# An antibody Fv against a Sphingopyxis NIL domain

The surface this antibody covers spans a few strands, the loops beside them and the edges of nearby helices, mixing exposed hydrophobic side chains with acidic and basic ones. It belongs to a NIL domain-containing protein from an unclassified Sphingopyxis.

Target: MTRQFRIVAYPDPQTLPRIIGVFAQRSLIPATLAARLCDGMVQIEVGFDDLDPATAAIVTAKLHEAVLVASARCDVIENAEDGCGAPATPTAAAA

Starting design: VH: QVQLQQSGAELVRPGTSVKVSCKASGYSFSLFSMEWIKQRPGQGLEWIGVIKLSKDSINYNEKFRVKATLTADKSSSTAYMQLSSLTSDDSAVYFCARIGYNYWGQGTLVTVSA VL: DIVMTQAAPSVPVTPGESVSISCRSSKSFHEEEERMFLFWFLQRPGQSPQVLIYRVSNRASGVPDRFSGSGSGTAFTLRISRVEAEDVGVYYCMQSNKSSATFGSGTRLEIK

In silico complex, binder last:
Amino acid sequence: MTRQFRIVAYPDPQTLPRIIGVFAQRSLIPATLAARLCDGMVQIEVGFDDLDPATAAIVTAKLHEAVLVASARCDVIENAEDGCGAPATPTAAAA
Amino acid sequence: QVQLQQSGAELVRPGTSVKVSCKASGYSFSLFSMEWIKQRPGQGLEWIGVIKLSKDSINYNEKFRVKATLTADKSSSTAYMQLSSLTSDDSAVYFCARIGYNYWGQGTLVTVSA
Amino acid sequence: DIVMTQAAPSVPVTPGESVSISCRSSKSFHEEEERMFLFWFLQRPGQSPQVLIYRVSNRASGVPDRFSGSGSGTAFTLRISRVEAEDVGVYYCMQSNKSSATFGSGTRLEIK
């Protein structure tokens, strides 16, 4: 089951390091990671191929507590092609 | 293009309720919090509260906890603020703003008149 | 709760000169720095507010570099260099932790 964190954050040199640190502190290795500056905010997507729901909820709560994070949510997406290829396209569920 | 389009001006009687809408477009509505701000004529800005659509929670300024009710309809990408038991002190322009404050609605004038 | 104070209700300026606008918080941000932002906004007559500065000193997208923010603890300053006619309006500071926010009373910038 693929889970994708979608994060909106303020532009800052420490934004990506601090957000990645939330996952690193729980020894989580993302399968995918993308970030772009859009409409004056950094939008970040962090994907995992097999992340249990309890851990996803804890990480989402930690992301909400981070000062540079404006909002965060974790979505479940259906299986995509090979995980080392293109990013999965969301097809179901909202948080 | 991100836009926040608010409903039009309201002329209402004391003791009634009014519901102001803020329709969002151009972004993922459920990912961003929406905030509401009051400004009386010639006065400063007052924060009313926030609806956090990413976690489905709401926080109010204590001053407005009984006065205001924030809701949203994710299917129509629209946030709402209802003001109850209206008095002349509620006559103001009301703004919606997306978290980050890059985008604001145009404001909705509410006039409470006997 | 936090009170944000802007002691000057208005500040006159001659175009081309520099001006500073002050804001004080009733609580120090130092102990809560990771969880609180200090913002600056401009509201021009008849318009919605516009964010200028977030997190004390970071300019928002599209804001000219003649706007700068500074401060720490309880005292914060917005500086506007080379003031232009379009800078006329009311400037507000605001603190926010994403679950609550408080605006300052506002400082009107007036051209002499």
């Amino acid at each position: 089951m693929t889970r994708q964190f979608r994060i909106v954050a303020y532009p800052d040199p420490q934004t990506l390091p601090r957000i990645i640190g939330v996952f690193a502190q729980r020894s989580l290795i993302p399968a995918t990671l993308a970030a772009r500056l859009c409409d004056g905010m950094v939008q970040i997507e962090v994907g995992f191929d097999d992340l249990d729901p309890a851990t996803a909820a804890i990480v989402t709560a930690k992301l909400h507590e981070a000062v540079l994070v404006a909002s965060a949510r974790c979505d479940v997406i259906e299986n995509a092609e090979d995980g080392c290829g293109a990013p999965a396209t969301p097809t179901a569920a909202a948080a | 293009q991100v836009q926040l389009q608010q409903s039009g001006a309201e002329l209402v009687r004391p003791g009634t309720s009014v519901k102001v809408s803020c329709k969002a477009s151009g972004y993922s509505f459920s990912l961003f919090s929406m905030e509401w701000i009051k400004q009386r004529p010639g006065q400063g800005l007052e924060w009313i509260g926030v609806i956090k659509l990413s976690k489905d929670s709401i926080n109010y300024n204590e001053k407005f906890r009984v006065k205001a009710t924030l809701t949203a309809d994710k299917s129509s990408s629209t946030a709402y603020m209802q003001l109850s038991s209206l008095t002349s002190d509620d006559s103001a322009v009301y703004f919606c703003a997306r978290i980050g404050y890059n985008y604001w609605g145009q404001g909705t004038l509410v006039t409470v008149s006997a | 709760d936090i009170v944000m104070t802007q002691a000057a209700p208005s500040v006159p300026v001659t175009p081309g000169e520099s001006v500073s606008i002050s804001c004080r918080s009733s609580k120090s941000f130092h102990e809560e720095e990771e969880r609180m932002f200090l913002f600056w906004f401009l509201q021009r007559p008849g318009q919605s507010p516009q964010v200028l500065i977030y997190r004390v000193s970071n300019r928002a997208s599209g804001v000219p570099d003649r706007f700068s923010g500074s401060g720490s603890g309880t005292a914060f300053t917005l500086r506007i260099s080379r003031v232009e006619a379009e800078d006329v309006g009311v400037y507000y500071c605001m603190q926010s932790n994403k679950s609550s926010a408080t605006f300052g009373s506002g400082t009107r910038l007036e051209i002499k």

Numbering runs sequentially along each chain and follows no antibody scheme. All structures and outcomes here come from computational prediction, and none is measured. Each variant is built on the working design, the best so far, and compared with it.

## The light-chain edge and the central contacts

Light N58R is predicted to improve binding. In CDR-L2, Asn58 only grazes target Pro11 and Asp12, whereas the longer, positive arginine forms a salt bridge with Asp12. That charge pair probably explains the gain, and the swap enters the working design.

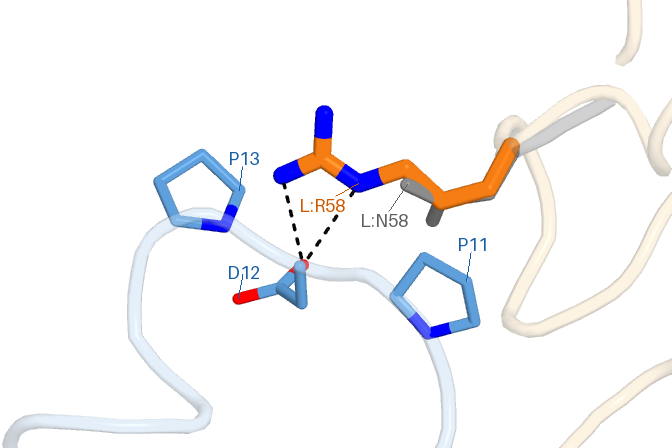
Light N58R beside target Pro11, Asp12 and Pro13, with the old side chain gray, the new one orange and target residues blue. These views use one predicted model apiece and draw its polar contacts as dashes; the description keeps to bonds found in a majority of the models.

Heavy L31I/Y101R ranks far lower. Leu31 in CDR-H1 normally rests against target Arg6, Val8 and Arg73, with a backbone hydrogen bond to Ser71, while Tyr101 in CDR-H3 brushes target Tyr10. The variant has no reliable modelled pose, so either the altered branching or the added charge could be responsible.

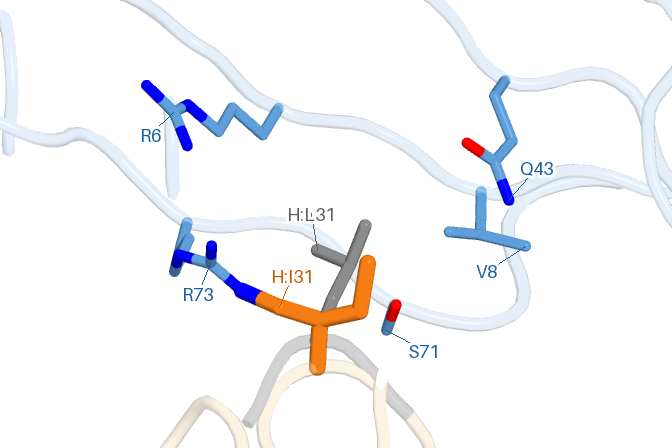
Heavy L31I with target Arg6, Val8, Ser71 and Arg73.

Heavy G100R with light F39Y is predicted to impair binding severely. Heavy Gly100 lies just within reach of target Tyr10 and Met41, and light Phe39 sits against that same tyrosine. Both replacements add bulk and polarity, which may crowd this spot, but the complex is too uncertain to show it.

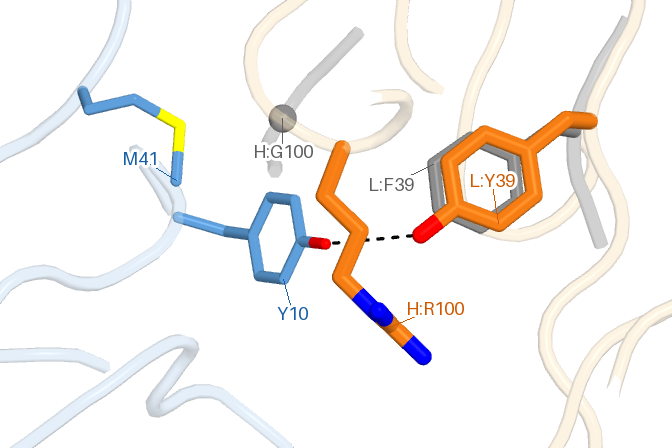
Heavy G100R and light F39Y near target Tyr10 and Met41.

Predicted affinity is also much lower for heavy L31Y/Y101L with light R55Y. Besides changing heavy positions 31 and 101, this removes light Arg55, which pairs with target Asp12 and leans on Leu68. Tyrosine cannot supply that charge, although with three swaps and no dependable pose the cause stays open.

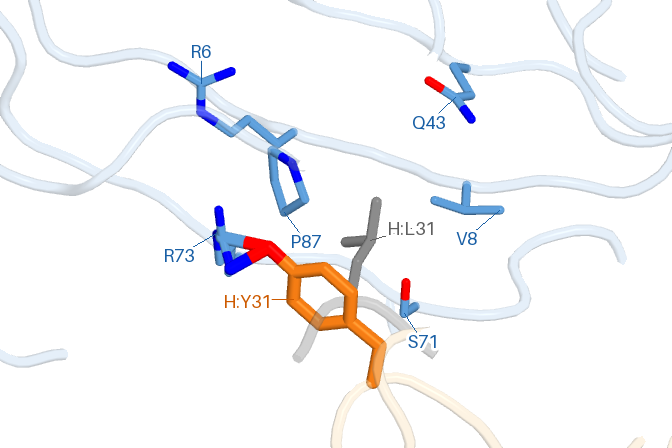
Heavy L31Y among target Arg6, Val8, Ser71 and Arg73.

## CDR-H2 and the light-chain loops

Heavy K52R leaves the ranking essentially unchanged. Lys52 in CDR-H2 has no consistent target contact, and arginine merely skims target His64 and Ala70, while heavy Ser54 loses its packing on target Arg73. The working design keeps lysine.

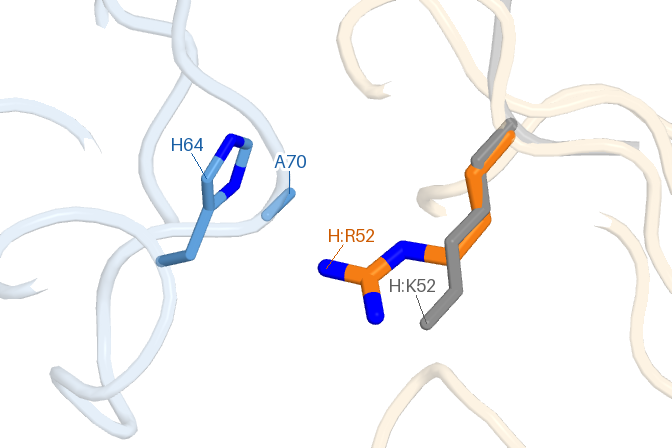
Heavy K52R near target His64 and Ala70.

Light E34R/F37Y, in CDR-L1, is predicted to destabilize the complex greatly. Glu34 forms a salt bridge with target Arg18, whereas arginine there finds no lasting partner. Phe37 lies against target Tyr10, Val67 and Leu68; tyrosine keeps the Tyr10 contact but trades the other packing for a hydrogen bond to the Val67 backbone. Heavy Ser54 and light Lys98 also lose packing, on target Arg73 and Ala70 respectively. The broken charge pair and the reduced hydrophobic contact could both contribute.

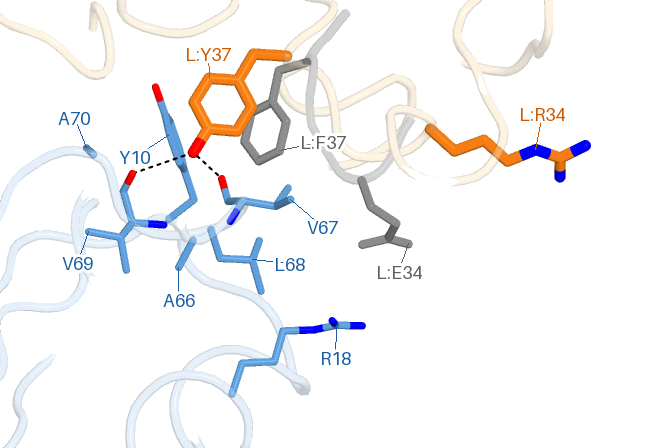
Light E34R/F37Y with target Tyr10, Arg18, Val67 and Leu68.

Heavy D56G with light R58N ranks lower. Heavy position 56 makes no regular target contact as either residue, while restoring light Asn58 gives up a salt bridge to target Asp12. Heavy Phe32 gains contact with target Gln43, but the lost bridge likely matters more, in line with the first variant.

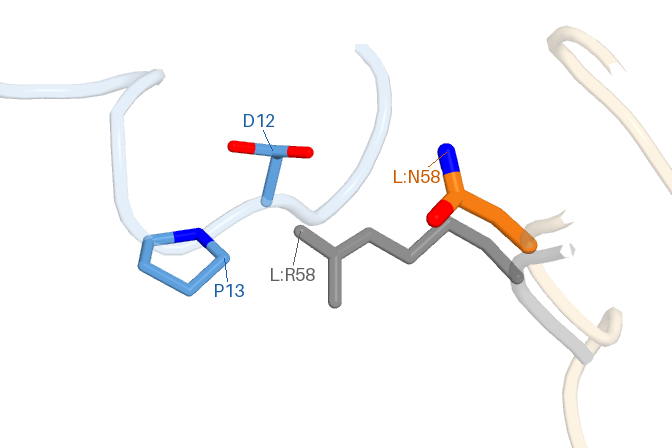
Light R58N beside target Asp12 and Pro13.

## The heavy chain along the strands

Heavy L31F/L53V with light S61D has much lower predicted affinity. Heavy Leu53 and light Ser61 have only glancing contacts, with target Arg73 and Gly40 respectively, so the well-packed heavy Leu31 is the natural suspect. No convincing pose emerges, however, and although isoleucine, tyrosine and phenylalanine at position 31 all accompany large drops, none is tested alone.

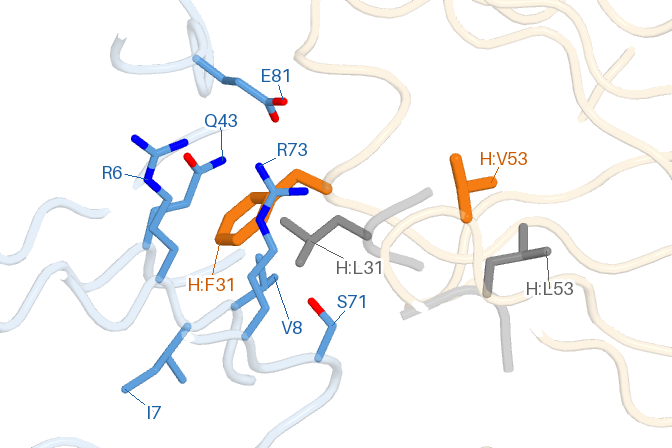
Heavy L31F/L53V near target Arg6, Val8, Ser71 and Arg73.

Heavy S28D/S54A is predicted to stabilize the complex. In CDR-H1, Ser28 hydrogen-bonds to target Arg6, while aspartate makes salt bridges with both Arg6 and Arg73. Heavy Ala54 only brushes target Ser71, Ala72 and Arg73, where serine packed on Arg73. That target arginine also loses its packing with heavy Leu31 and is no longer close to the like-charged heavy Lys74. Better charge matching is a plausible explanation, though the swaps are not separated. Both are carried forward.

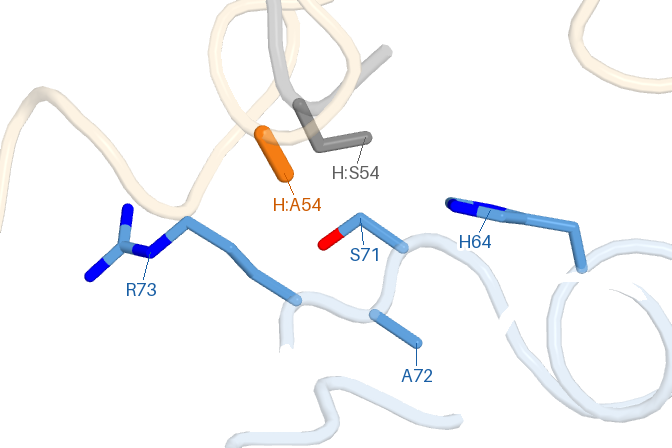
Heavy S54A beside target Ser71, Ala72 and Arg73.

## Around target Tyr10

Heavy Y101K with light F37N ranks far lower, and its pose cannot be trusted. A small polar asparagine seems a poor substitute for light Phe37 against target Tyr10, Val67 and Leu68. Yet heavy Tyr101 may matter too, despite its slight contact: arginine, leucine and lysine there all appear in variants with steep losses.

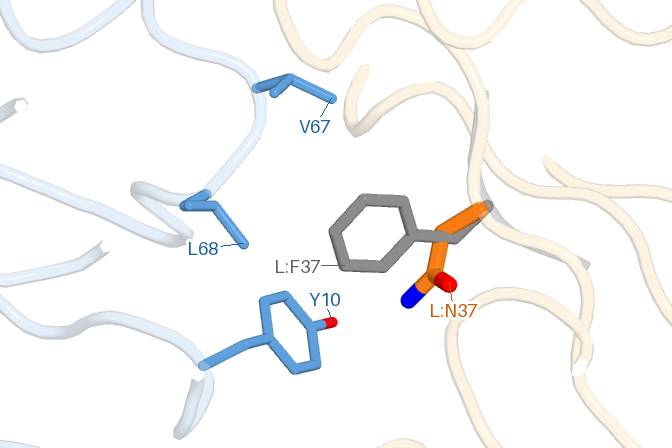
Light F37N laid onto the earlier design's pose, with target Tyr10, Val67 and Leu68.

With heavy F32Y/I99V, predicted affinity stays about level. Tyr32 retains the packing on target Val8 and replaces packing on Gln43 with a hydrogen bond. Val99 in CDR-H3 meets target Ala70 as isoleucine does, though light Lys98 loses that contact. These conservative swaps seem tolerated, but neither is adopted here.

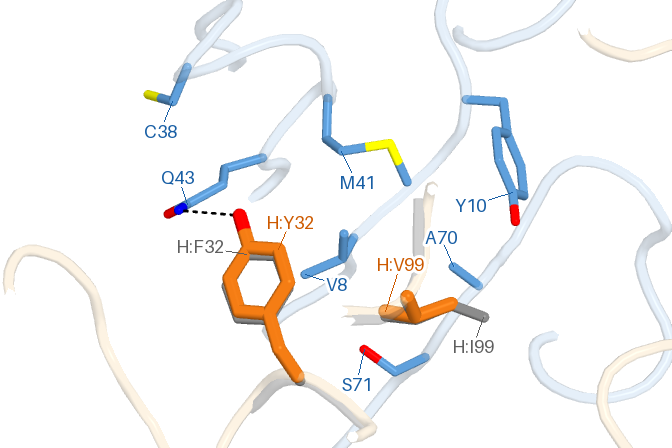
Heavy F32Y/I99V with target Val8, Gln43 and Ala70.

Light Y54T/S61A is predicted to impair binding. The framework residue Tyr54 covers target Tyr10 and Pro11 and hydrogen-bonds to the Pro11 backbone; the shorter threonine maintains none of this. Light Ala61 gives up only a faint contact with target Gly40. Packing also disappears between heavy Val2 and target Asp39, heavy Ile99 and target Ala70, and light Phe39 and target Tyr10. Losing the tyrosine probably loosens the wider interface.

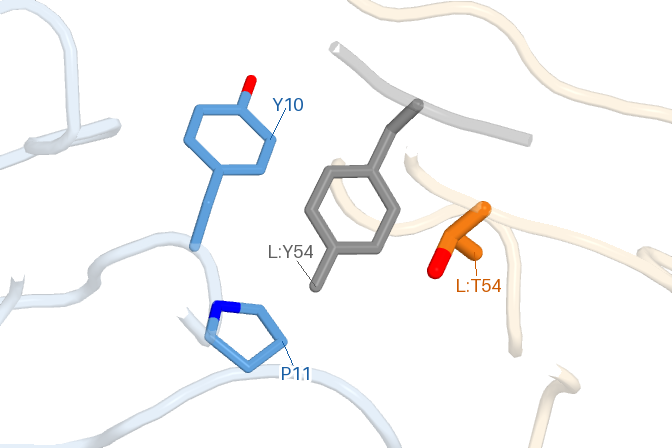
Light Y54T beside target Tyr10 and Pro11.

## The heavy-chain loops and CDR-L1

Heavy N102H with light E32S/M36A ranks about the same. In CDR-H3, histidine settles against target Gly40, where asparagine only skirts Asp39, Gly40 and Met41. Light position 32 stays out of steady contact, and light Ala36 picks up a marginal one with target Val67. These small additions bring no net gain, and the working design is unchanged.

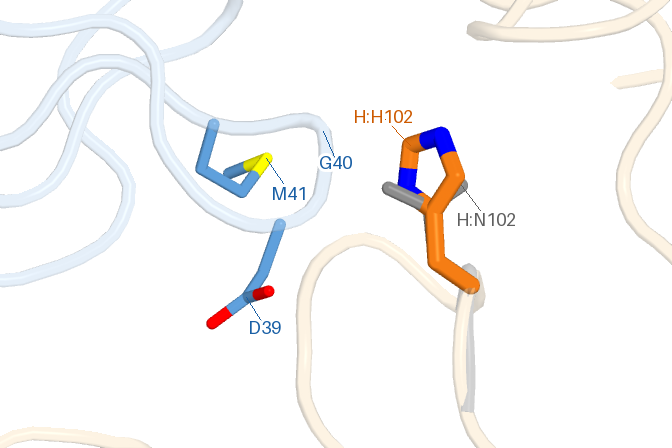
Heavy N102H near target Asp39, Gly40 and Met41.

Heavy I99V/N102H with light F37M ranks higher. Heavy Val99 still meets target Ala70, heavy His102 again rests on target Gly40, and light Lys98 loses its packing on target Ala70. Light Met37 keeps all of phenylalanine's target partners: Tyr10, Val67 and Leu68. Both heavy swaps appeared in neutral variants, which hints that flexible, nonpolar methionine fits this patch better, but the contacts do not explain the gain and no variant isolates it. All three swaps join the working design.

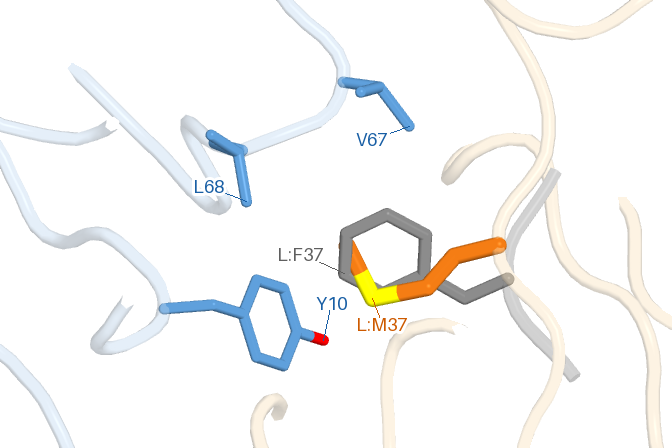
Light F37M against target Tyr10, Val67 and Leu68.

Heavy K52R, on this new background, again makes no appreciable difference to predicted affinity. Neither side chain holds a contact with the target, so lysine stays.

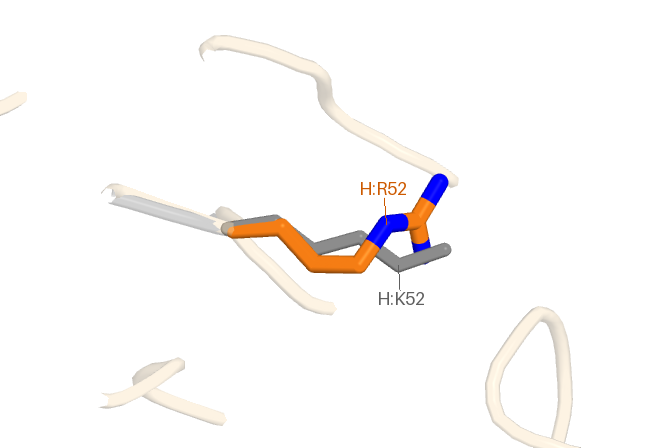
Heavy K52R, with no target residue close enough to be drawn.

## What the target wants

The best design carries heavy S28D/S54A/I99V/N102H and light F37M/N58R. It ranks far higher than the start, and its interface is predicted with confidence.

Final design: VH: QVQLQQSGAELVRPGTSVKVSCKASGYDFSLFSMEWIKQRPGQGLEWIGVIKLAKDSINYNEKFRVKATLTADKSSSTAYMQLSSLTSDDSAVYFCARVGYHYWGQGTLVTVSA VL: DIVMTQAAPSVPVTPGESVSISCRSSKSFHEEEERMMLFWFLQRPGQSPQVLIYRVSRRASGVPDRFSGSGSGTAFTLRISRVEAEDVGVYYCMQSNKSSATFGSGTRLEIK

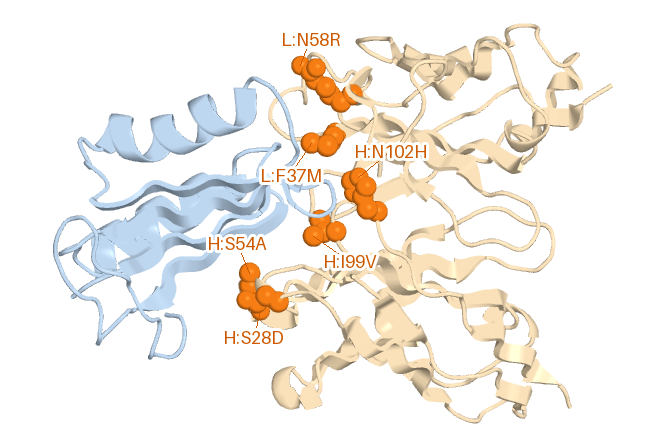
The final complex, with the target pale blue, the binder pale orange and side chains that differ from the start as orange spheres.

The predictions favor complementary charges on both chains: arginines at light 55 and 58 for target Asp12, and aspartate at heavy 28 for target Arg6, the one salt bridge of that residue that persists in the final model.

They also favor nonpolar cover for target Tyr10, Val67 and Leu68, with methionine at light 37 and aromatics at light 39 and 54 against Tyr10. Heavy Leu31 and an aromatic at heavy 32 cover target Val8, while heavy Val99 and His102 meet target Ala70 and Gly40. Light Lys98, never varied, hydrogen-bonds to the target backbone at His64, Ala66 and Val69.

The changes to avoid, judging from variants that combine several swaps, are replacing heavy Leu31 or Tyr101, enlarging heavy Gly100, adding polarity at light 37 or 39, shortening light Tyr54, and removing the charges at light 34, 55 or 58.